Reading the interface of a minibinder for a Streptomyces HIT family protein

The target is a HIT family protein from Streptomyces, with this sequence: MRPGHTLVVPRREIDRWTDADGALLARCVEVAQAIGQGVRRAWDAPRAGLVIAGFEVPHLHIHVAPVWDMSDFDFTRAKPEEDQSALDDAGKKLRAALLELGYEQARDTDRG

The starting binder has 67 residues: DEDDEDDEDRIVVMDVQIQPGKFKAKFIPDLSYLLQGKPPTKKDKKFAKRFAKKMQKASEKKWKKLQ

Predicted structure:
Amino acid sequence: MRPGHTLVVPRREIDRWTDADGALLARCVEVAQAIGQGVRRAWDAPRAGLVIAGFEVPHLHIHVAPVWDMSDFDFTRAKPEEDQSALDDAGKKLRAALLELGYEQARDTDRG
Amino acid sequence: DEDDEDDEDRIVVMDVQIQPGKFKAKFIPDLSYLLQGKPPTKKDKKFAKRFAKKMQKASEKKWKKLQ
């Protein structure tokens, strides 16, 4: 599992992305796009991956992660580490990258 | 209906570690704040916890079936 793996999850109770209200889905993708820019910068990755699957929990969630090849889309690869400080560090790194990219604090829209 | 209050269309952002039988997540309030223009609410935090629990349970169940 690579650092920077992020979920974008609408609070609204909706299962399949194909059933979601179009405006809500667009907002989710907008957030996912911003996260993707951040993870690419923070980890210097050639791409950001985006996956919507939903086989485990019937609630829409979008996976966004820095990726270097197709094997990075295998989220089930074994890495038996529990490390809350690594999640903390990854979150701070992503936030810093987003600030550098111009995603300012206290803004909910912005790139008009 | 514009709102700063606890609107059901809010979007929660969390970083995660997914491993066989395990799902760990950290709600990232600063990113939700940056992208949505207001600090996370009590309901955002509760939702993130509940969602992470559901994902953890699903991961454990799947791992148990593979044993």

The binder's first strand runs along the target's strand, with backbone hydrogen bonds from binder Val12, Met14 and Val16 to target Val9, Leu7 and His5. On one side, the binder's first helix and the loop after it meet a hydrophobic patch including target Val31, Leu94 and Leu98. On the other, its second helix covers target Val57, His59 and His61. Charged target residues, including Arg11, Arg12, Asp88 and Arg95, border the site.

All structures and binding outcomes here come from computer prediction, and none has been measured in an experiment. Each trial mutates the binder and is compared with the reference, the best design up to that point, which is initially the starting sequence.

Trial 1. Problem: Is the Gly37 to Ala variant predicted to bind better or worse than the reference? Solution: Neither; predicted binding is about the same. Gly37 sits in a binder loop and only grazes target Arg107, while alanine finds no lasting partner. The added methyl group seems to have little to do here, and the mutation is not kept.

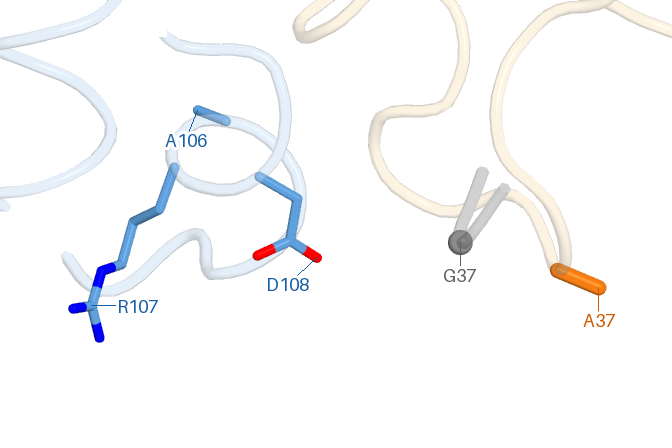
Gly37 to Ala near target Ala106, Arg107 and Asp108, with the old side chain in gray, the new one in orange and target residues in blue. The close-ups each come from a single predicted structure, whose polar contacts are dashed; the text goes by what most predictions agree on, which may be fewer bonds.

Trial 2. Problem: Does Lys62 to Arg make a better or a worse binder in the model? Solution: Neither; it stays comparable. Lysine, in the binder's second helix, brushes target Glu56, and arginine brushes target Thr76 instead. Both are positive, but neither forms a salt bridge with the target, so the exchange probably matters little. Lys62 stays.

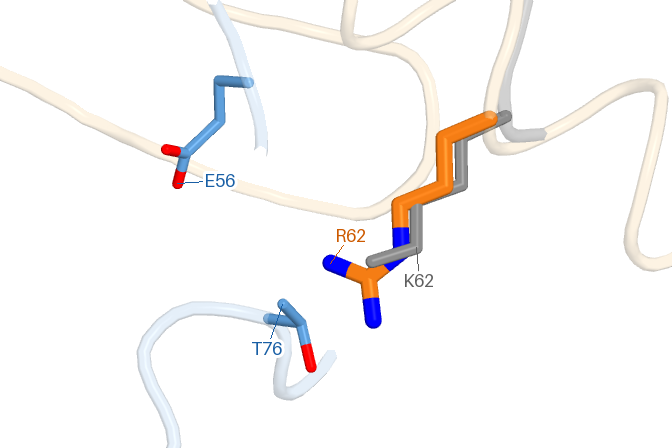
Lys62 to Arg, with target Glu56 and Thr76.

Trial 3. Problem: What is the call on Phe47 to His: keep, cut or indifferent? Solution: Indifferent; predicted binding is flat. From the second helix, phenylalanine rests against target Val9, Pro10, Arg11 and His59. The smaller, more polar histidine holds only Arg11. The reference stands, but the broad footprint of Phe47 appears dispensable.

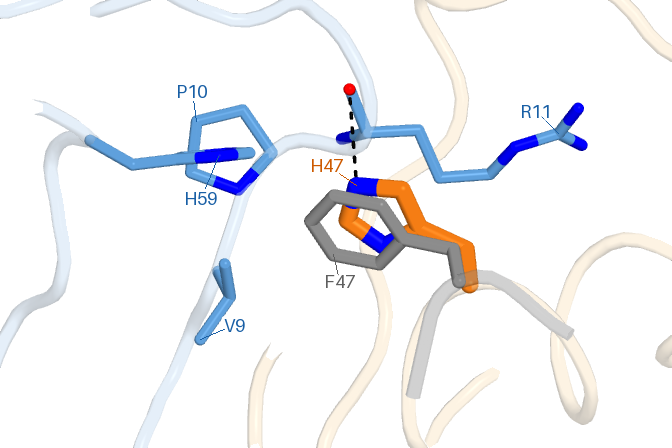
Phe47 to His, with target Val9, Pro10, Arg11 and His59.

Trial 4. Problem: Is the pair Ile11 to Met and Leu35 to Gln worth pursuing? Solution: Not for binding, which is predicted to be unchanged. In the first strand, flexible methionine retains isoleucine's contacts with target Arg27, Cys28 and Val31 and also reaches Val9 and Pro10. In the loop after the first helix, polar glutamine keeps target Val31 but gives up leucine's contacts with Ala34 and Tyr103. A gain may offset a loss, or both may be neutral; neither mutation is kept.

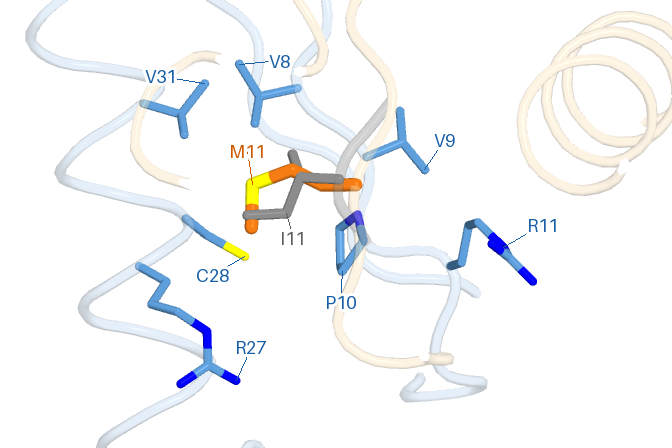
Ile11 to Met, with target Val9, Pro10, Arg27, Cys28 and Val31.

Trial 5. Problem: Following Val13 to Leu and Leu35 to Phe, how does the binder compare with the reference? Solution: It is expected to bind comparably. Valine in the first strand only skims the target, whereas leucine settles against target Val8, Val31 and Ile35. Phe35 adds target Ile35 and Leu98 to its predecessor's contacts, while binder Ile11 loses target Val31. The patch accepts larger hydrophobic groups without evidently rewarding them, so the reference stands.

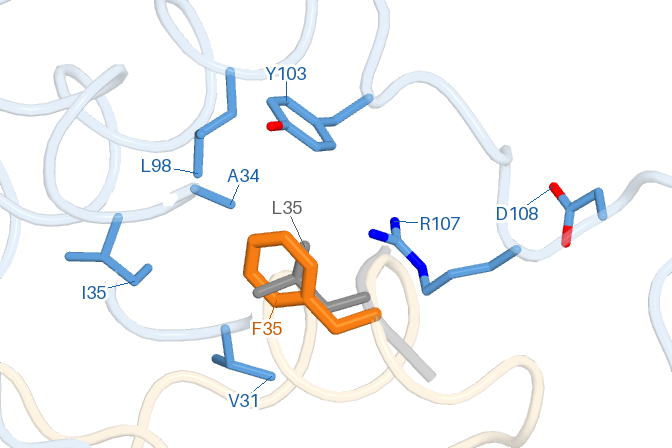
Leu35 to Phe, with target Val31, Ala34, Ile35, Leu98 and Tyr103.

Trial 6. Problem: In the computational model, does Val16 to Pro tighten or loosen the complex? Solution: It loosens the modelled complex. Valine touches target His5 and Leu7 and forms a backbone hydrogen bond with His5. Proline touches these and also target Met1 and Thr6, but the hydrogen bond disappears, and binder Asp15 and Gln17 lose target Leu87. Proline has no backbone NH and fits poorly within strands, so disrupted pairing is the likely cause. Val16 stays.

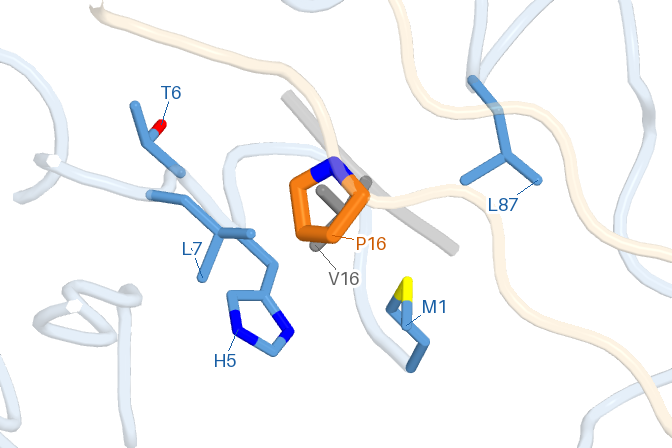
Val16 to Pro, with target Met1, His5, Thr6 and Leu7.

Trial 7. Problem: Should the Leu31 to Phe variant be expected to bind better or worse? Solution: Neither; it is predicted to be about the same. Leucine in the first helix lies against target Leu94, Arg95 and Leu98, and phenylalanine extends that to Ile35. Leucine probably covers this greasy surface well enough already, and it remains.

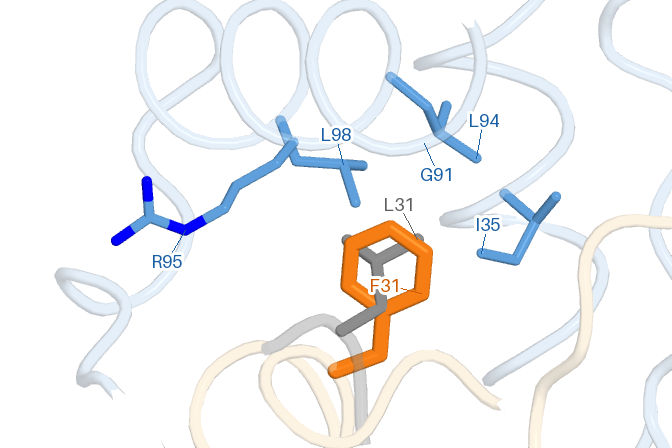
Leu31 to Phe, with target Ile35, Leu94, Arg95 and Leu98.

Trial 8. Problem: Do Tyr33 to Val and Gly37 to Glu together make a better or a worse binder? Solution: Neither; the prediction stays comparable. Tyrosine in the first helix leans on target Gln105, a contact the shorter valine loses. Glu37 could in principle pair with target Arg107, but makes no persistent contact. Both positions look peripheral, and neither mutation is kept.

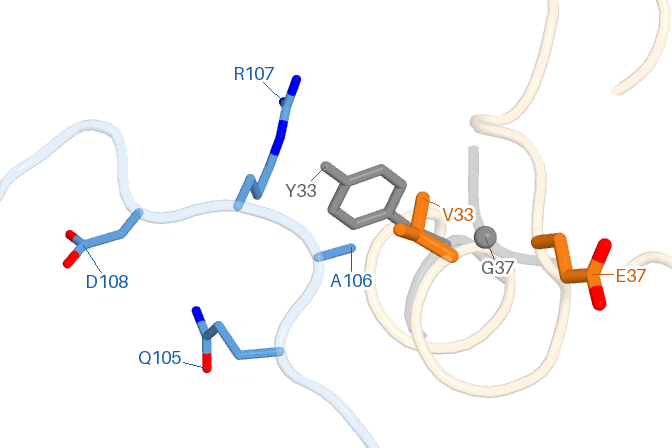
Tyr33 to Val and Gly37 to Glu, with target Gln105, Ala106, Arg107 and Asp108.

Trial 9. Problem: Is Thr41 to Asp one to keep, cut or regard with indifference? Solution: Indifference; modelled binding is flat. Threonine, in a binder loop, hardly reaches target Arg11. Aspartate forms a salt bridge with it, but the bridge from binder Asp6 to the same arginine disappears. One acidic partner may simply replace another. Thr41 stays.

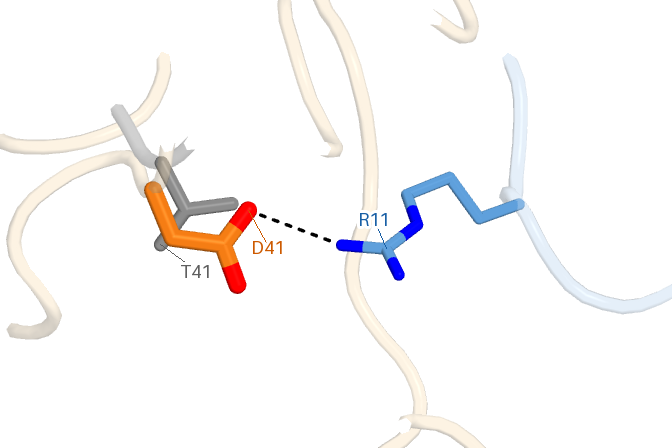
Thr41 to Asp, with target Arg11.

Trial 10. Problem: Is the variant with Gln19 to Glu and Phe47 to Ile worth pursuing? Solution: Not for binding; the prediction is unchanged. In the first strand, position 19 trades contact with target Pro80 for a faint touch on Gln84. Isoleucine, like histidine before it, retains only target Arg11 from the Phe47 contacts. This again suggests that position 47 is tolerant, and the reference stands.

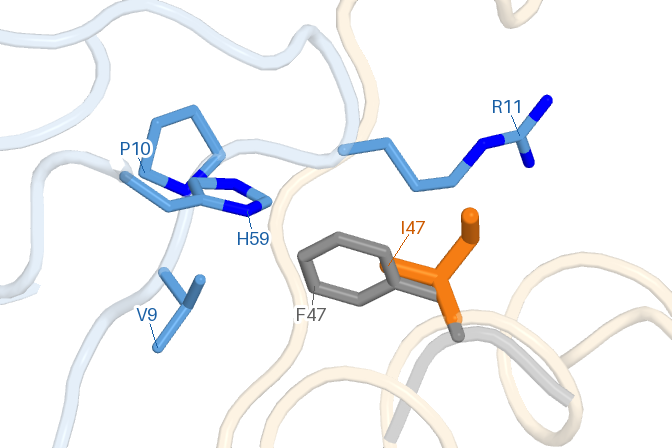
Phe47 to Ile, with target Val9, Pro10, Arg11 and His59.

Trial 11. Problem: After Asp6 to Gln and Val16 to Thr, how does predicted binding compare? Solution: It is comparable to the reference. Neutral Gln6, in the opening loop, loses the salt bridge to target Arg11. Thr16 keeps the backbone hydrogen bond with target His5 and the contact with Leu7, and adds a hydrogen bond to the His5 backbone. Threonine is branched like valine and suits strands, which supports the idea that backbone pairing is what counts here. Neither mutation is kept.

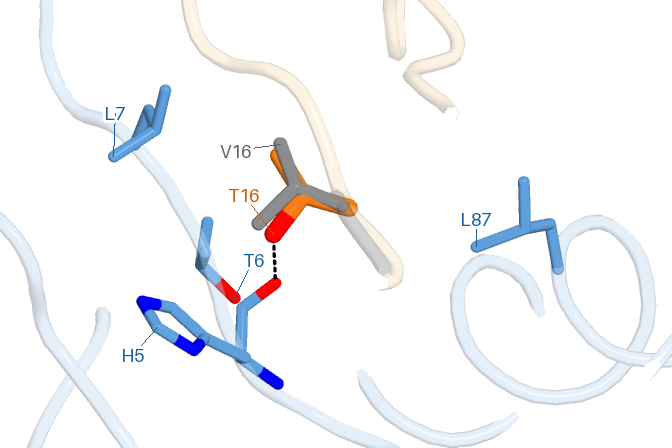
Val16 to Thr, with target His5, Thr6 and Leu7.

Trial 12. Problem: Does Ile28 to Asp tighten or loosen the modelled complex? Solution: It tightens it in the model, and this variant becomes the reference. Both residues, in the loop before the first helix, merely graze target Gly91. Elsewhere, binder Leu35 gains target Leu98 and binder Lys43 gains target Arg11, while some first-strand contacts fade. The contacts do not clearly explain the improvement, though an acid may suit the neighborhood of target Arg95 better than a little-used hydrophobic group.

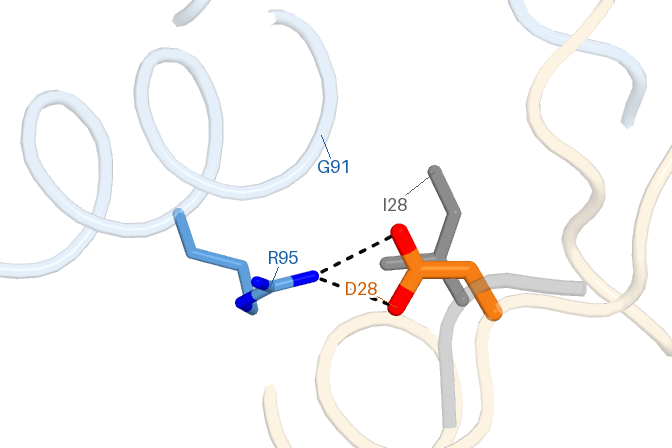
Ile28 to Asp, with target Gly91 and Arg95.

Trial 13. Problem: Is Gln19 to Lys predicted to bind better or worse than the reference, which now carries Asp28? Solution: Neither; it is about the same. Glutamine here only skims target Pro80 and Glu82, and lysine makes no stable contact despite that nearby acid. Position 19 appears indifferent to charge, and Gln19 stays.

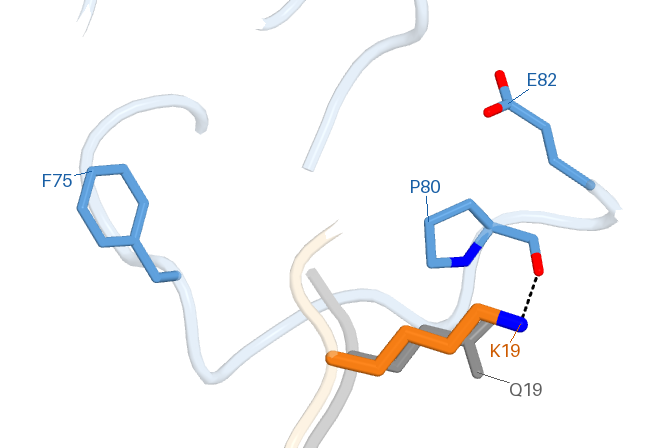
Gln19 to Lys, with target Phe75, Pro80 and Glu82.

Trial 14. Problem: Does Asp15 to Ser give a better or a worse predicted binder? Solution: Neither; it remains comparable. Aspartate in the first strand rests against target Leu87, while the smaller serine lightly touches His5, Leu87 and Gly91. A charged group probably gains little from a leucine, leaving little to lose. Asp15 stays.

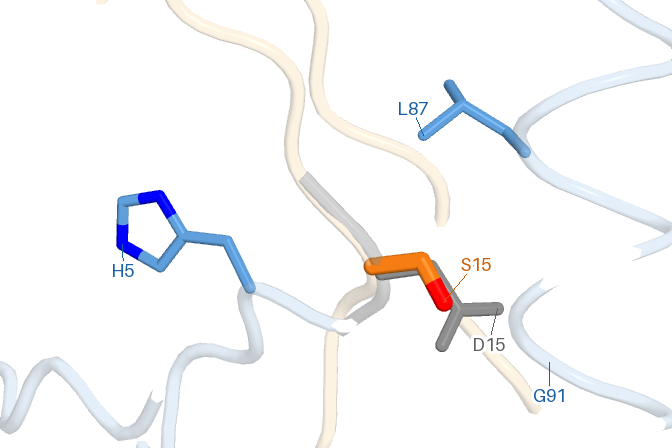
Asp15 to Ser, with target His5, Leu87 and Gly91.

Trial 15. Problem: Keep, cut or indifferent on Gln17 to Glu? Solution: Indifferent; computed binding is flat. Glutamine in the first strand lies against target Glu82, whereas glutamate only grazes Glu82 and Leu87. Like charges may hold each other off, but no clear penalty follows. Gln17 stays.

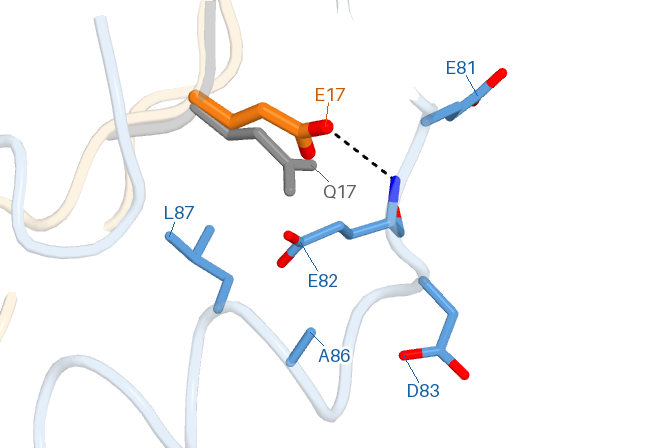
Gln17 to Glu, with target Glu81, Glu82, Asp83 and Leu87.

Trial 16. Problem: Is the combination of Asp1 to Asn and Asp30 to Gly worth pursuing? Solution: Yes, it is predicted to bind better, and both mutations enter the reference. Position 1 has no lasting target contact either way. In the first helix, Asp30 gives up its current salt bridge with target Arg107, and glycine lies lightly against Arg95, Gln105, Ala106 and Thr109. Binder Ile11, Val13 and Gln17 gain target Val31, Ile35 and Leu87, respectively, and in this design binder Asp28 forms a salt bridge with target Arg95. Removing a side chain may let the binder settle differently, but neither mutation is tested alone, so the credit is unresolved.

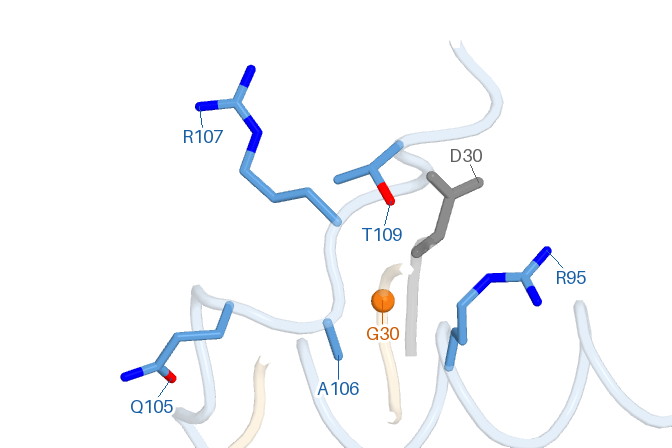
Asp30 to Gly, with target Arg95, Gln105, Ala106, Arg107 and Thr109.

Trial 17. Problem: Following Lys26 to Gly, how does the binder compare with the reference? Solution: It is predicted to bind worse. From the second strand, lysine lies along target Leu87 and Asp88 and forms a salt bridge with Asp88. Glycine leaves only a faint touch on Leu87, and binder Ile11 and Val13 lose target Val31 and Ile35. The lost side chain and a more flexible strand could both contribute. Lys26 stays.

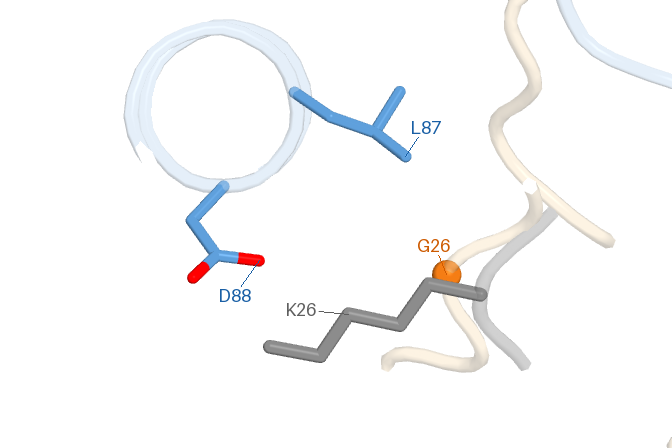
Lys26 to Gly, with target Leu87 and Asp88.

Trial 18. Problem: In the model, do Phe23 to Leu and Lys26 to Pro tighten or loosen the complex? Solution: They loosen the modelled complex greatly. Leu23 loses phenylalanine's contact with target Leu7, and Pro26 loses both Leu87 and the Asp88 salt bridge. Binder Gln17 also loses its hydrogen bond to target Glu82. Removing lysine again accompanies a decline, and proline may distort the second strand, but the share due to Leu23 is unknown. Neither mutation is kept.

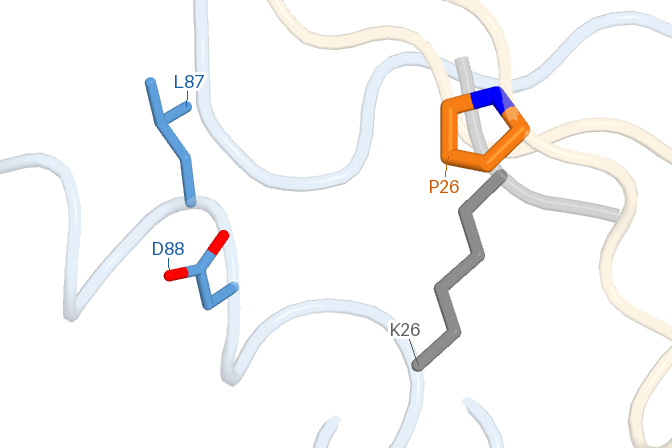
Lys26 to Pro, with target Leu87 and Asp88.

The best design overall comes from trial 16 and carries Asp1 to Asn, Ile28 to Asp and Asp30 to Gly. It is predicted to bind far better than the start, with a confidently modelled interface. Its sequence is: NEDDEDDEDRIVVMDVQIQPGKFKAKFDPGLSYLLQGKPPTKKDKKFAKRFAKKMQKASEKKWKKLQ

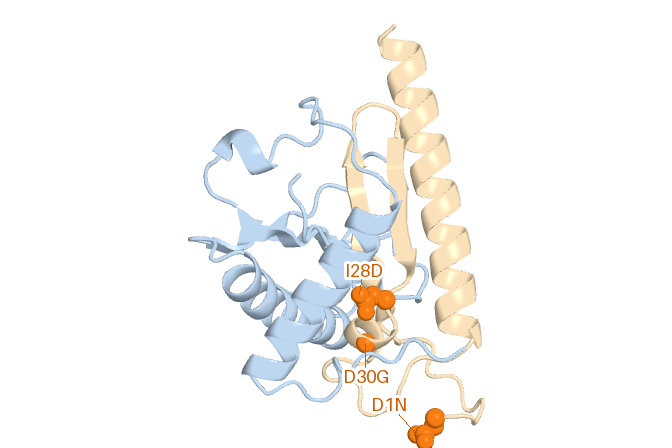
The whole final complex, with the target in pale blue, the binder in pale orange and side chains that differ from the start as orange spheres.

The predictions favor a binder whose first strand pairs with target His5, Leu7 and Val9 through positions 16, 14 and 12. Position 16 suits a strand-friendly residue such as valine or threonine. In the second strand, they favor a long, positive side chain at 26, reaching across target Leu87 to Asp88. They also favor aspartate at 28, near target Arg95, and glycine at 30, although that glycine is tested only alongside Asn1.

Hydrophobic binder residues at 11, 13, 31 and 35 cover the target's helices, with no predicted reward for the bulkier versions tried. Binder Phe23 meets target Leu7, and binder Phe51 and Met55 cover target His61 and its surroundings, but their individual worth is untested. Positions 15, 17, 19, 37, 47 and 62 tolerate the replacements tried, and another acid facing target Arg11 brings no predicted gain. What the predictions disfavor is proline in the paired strand and glycine or proline in place of Lys26.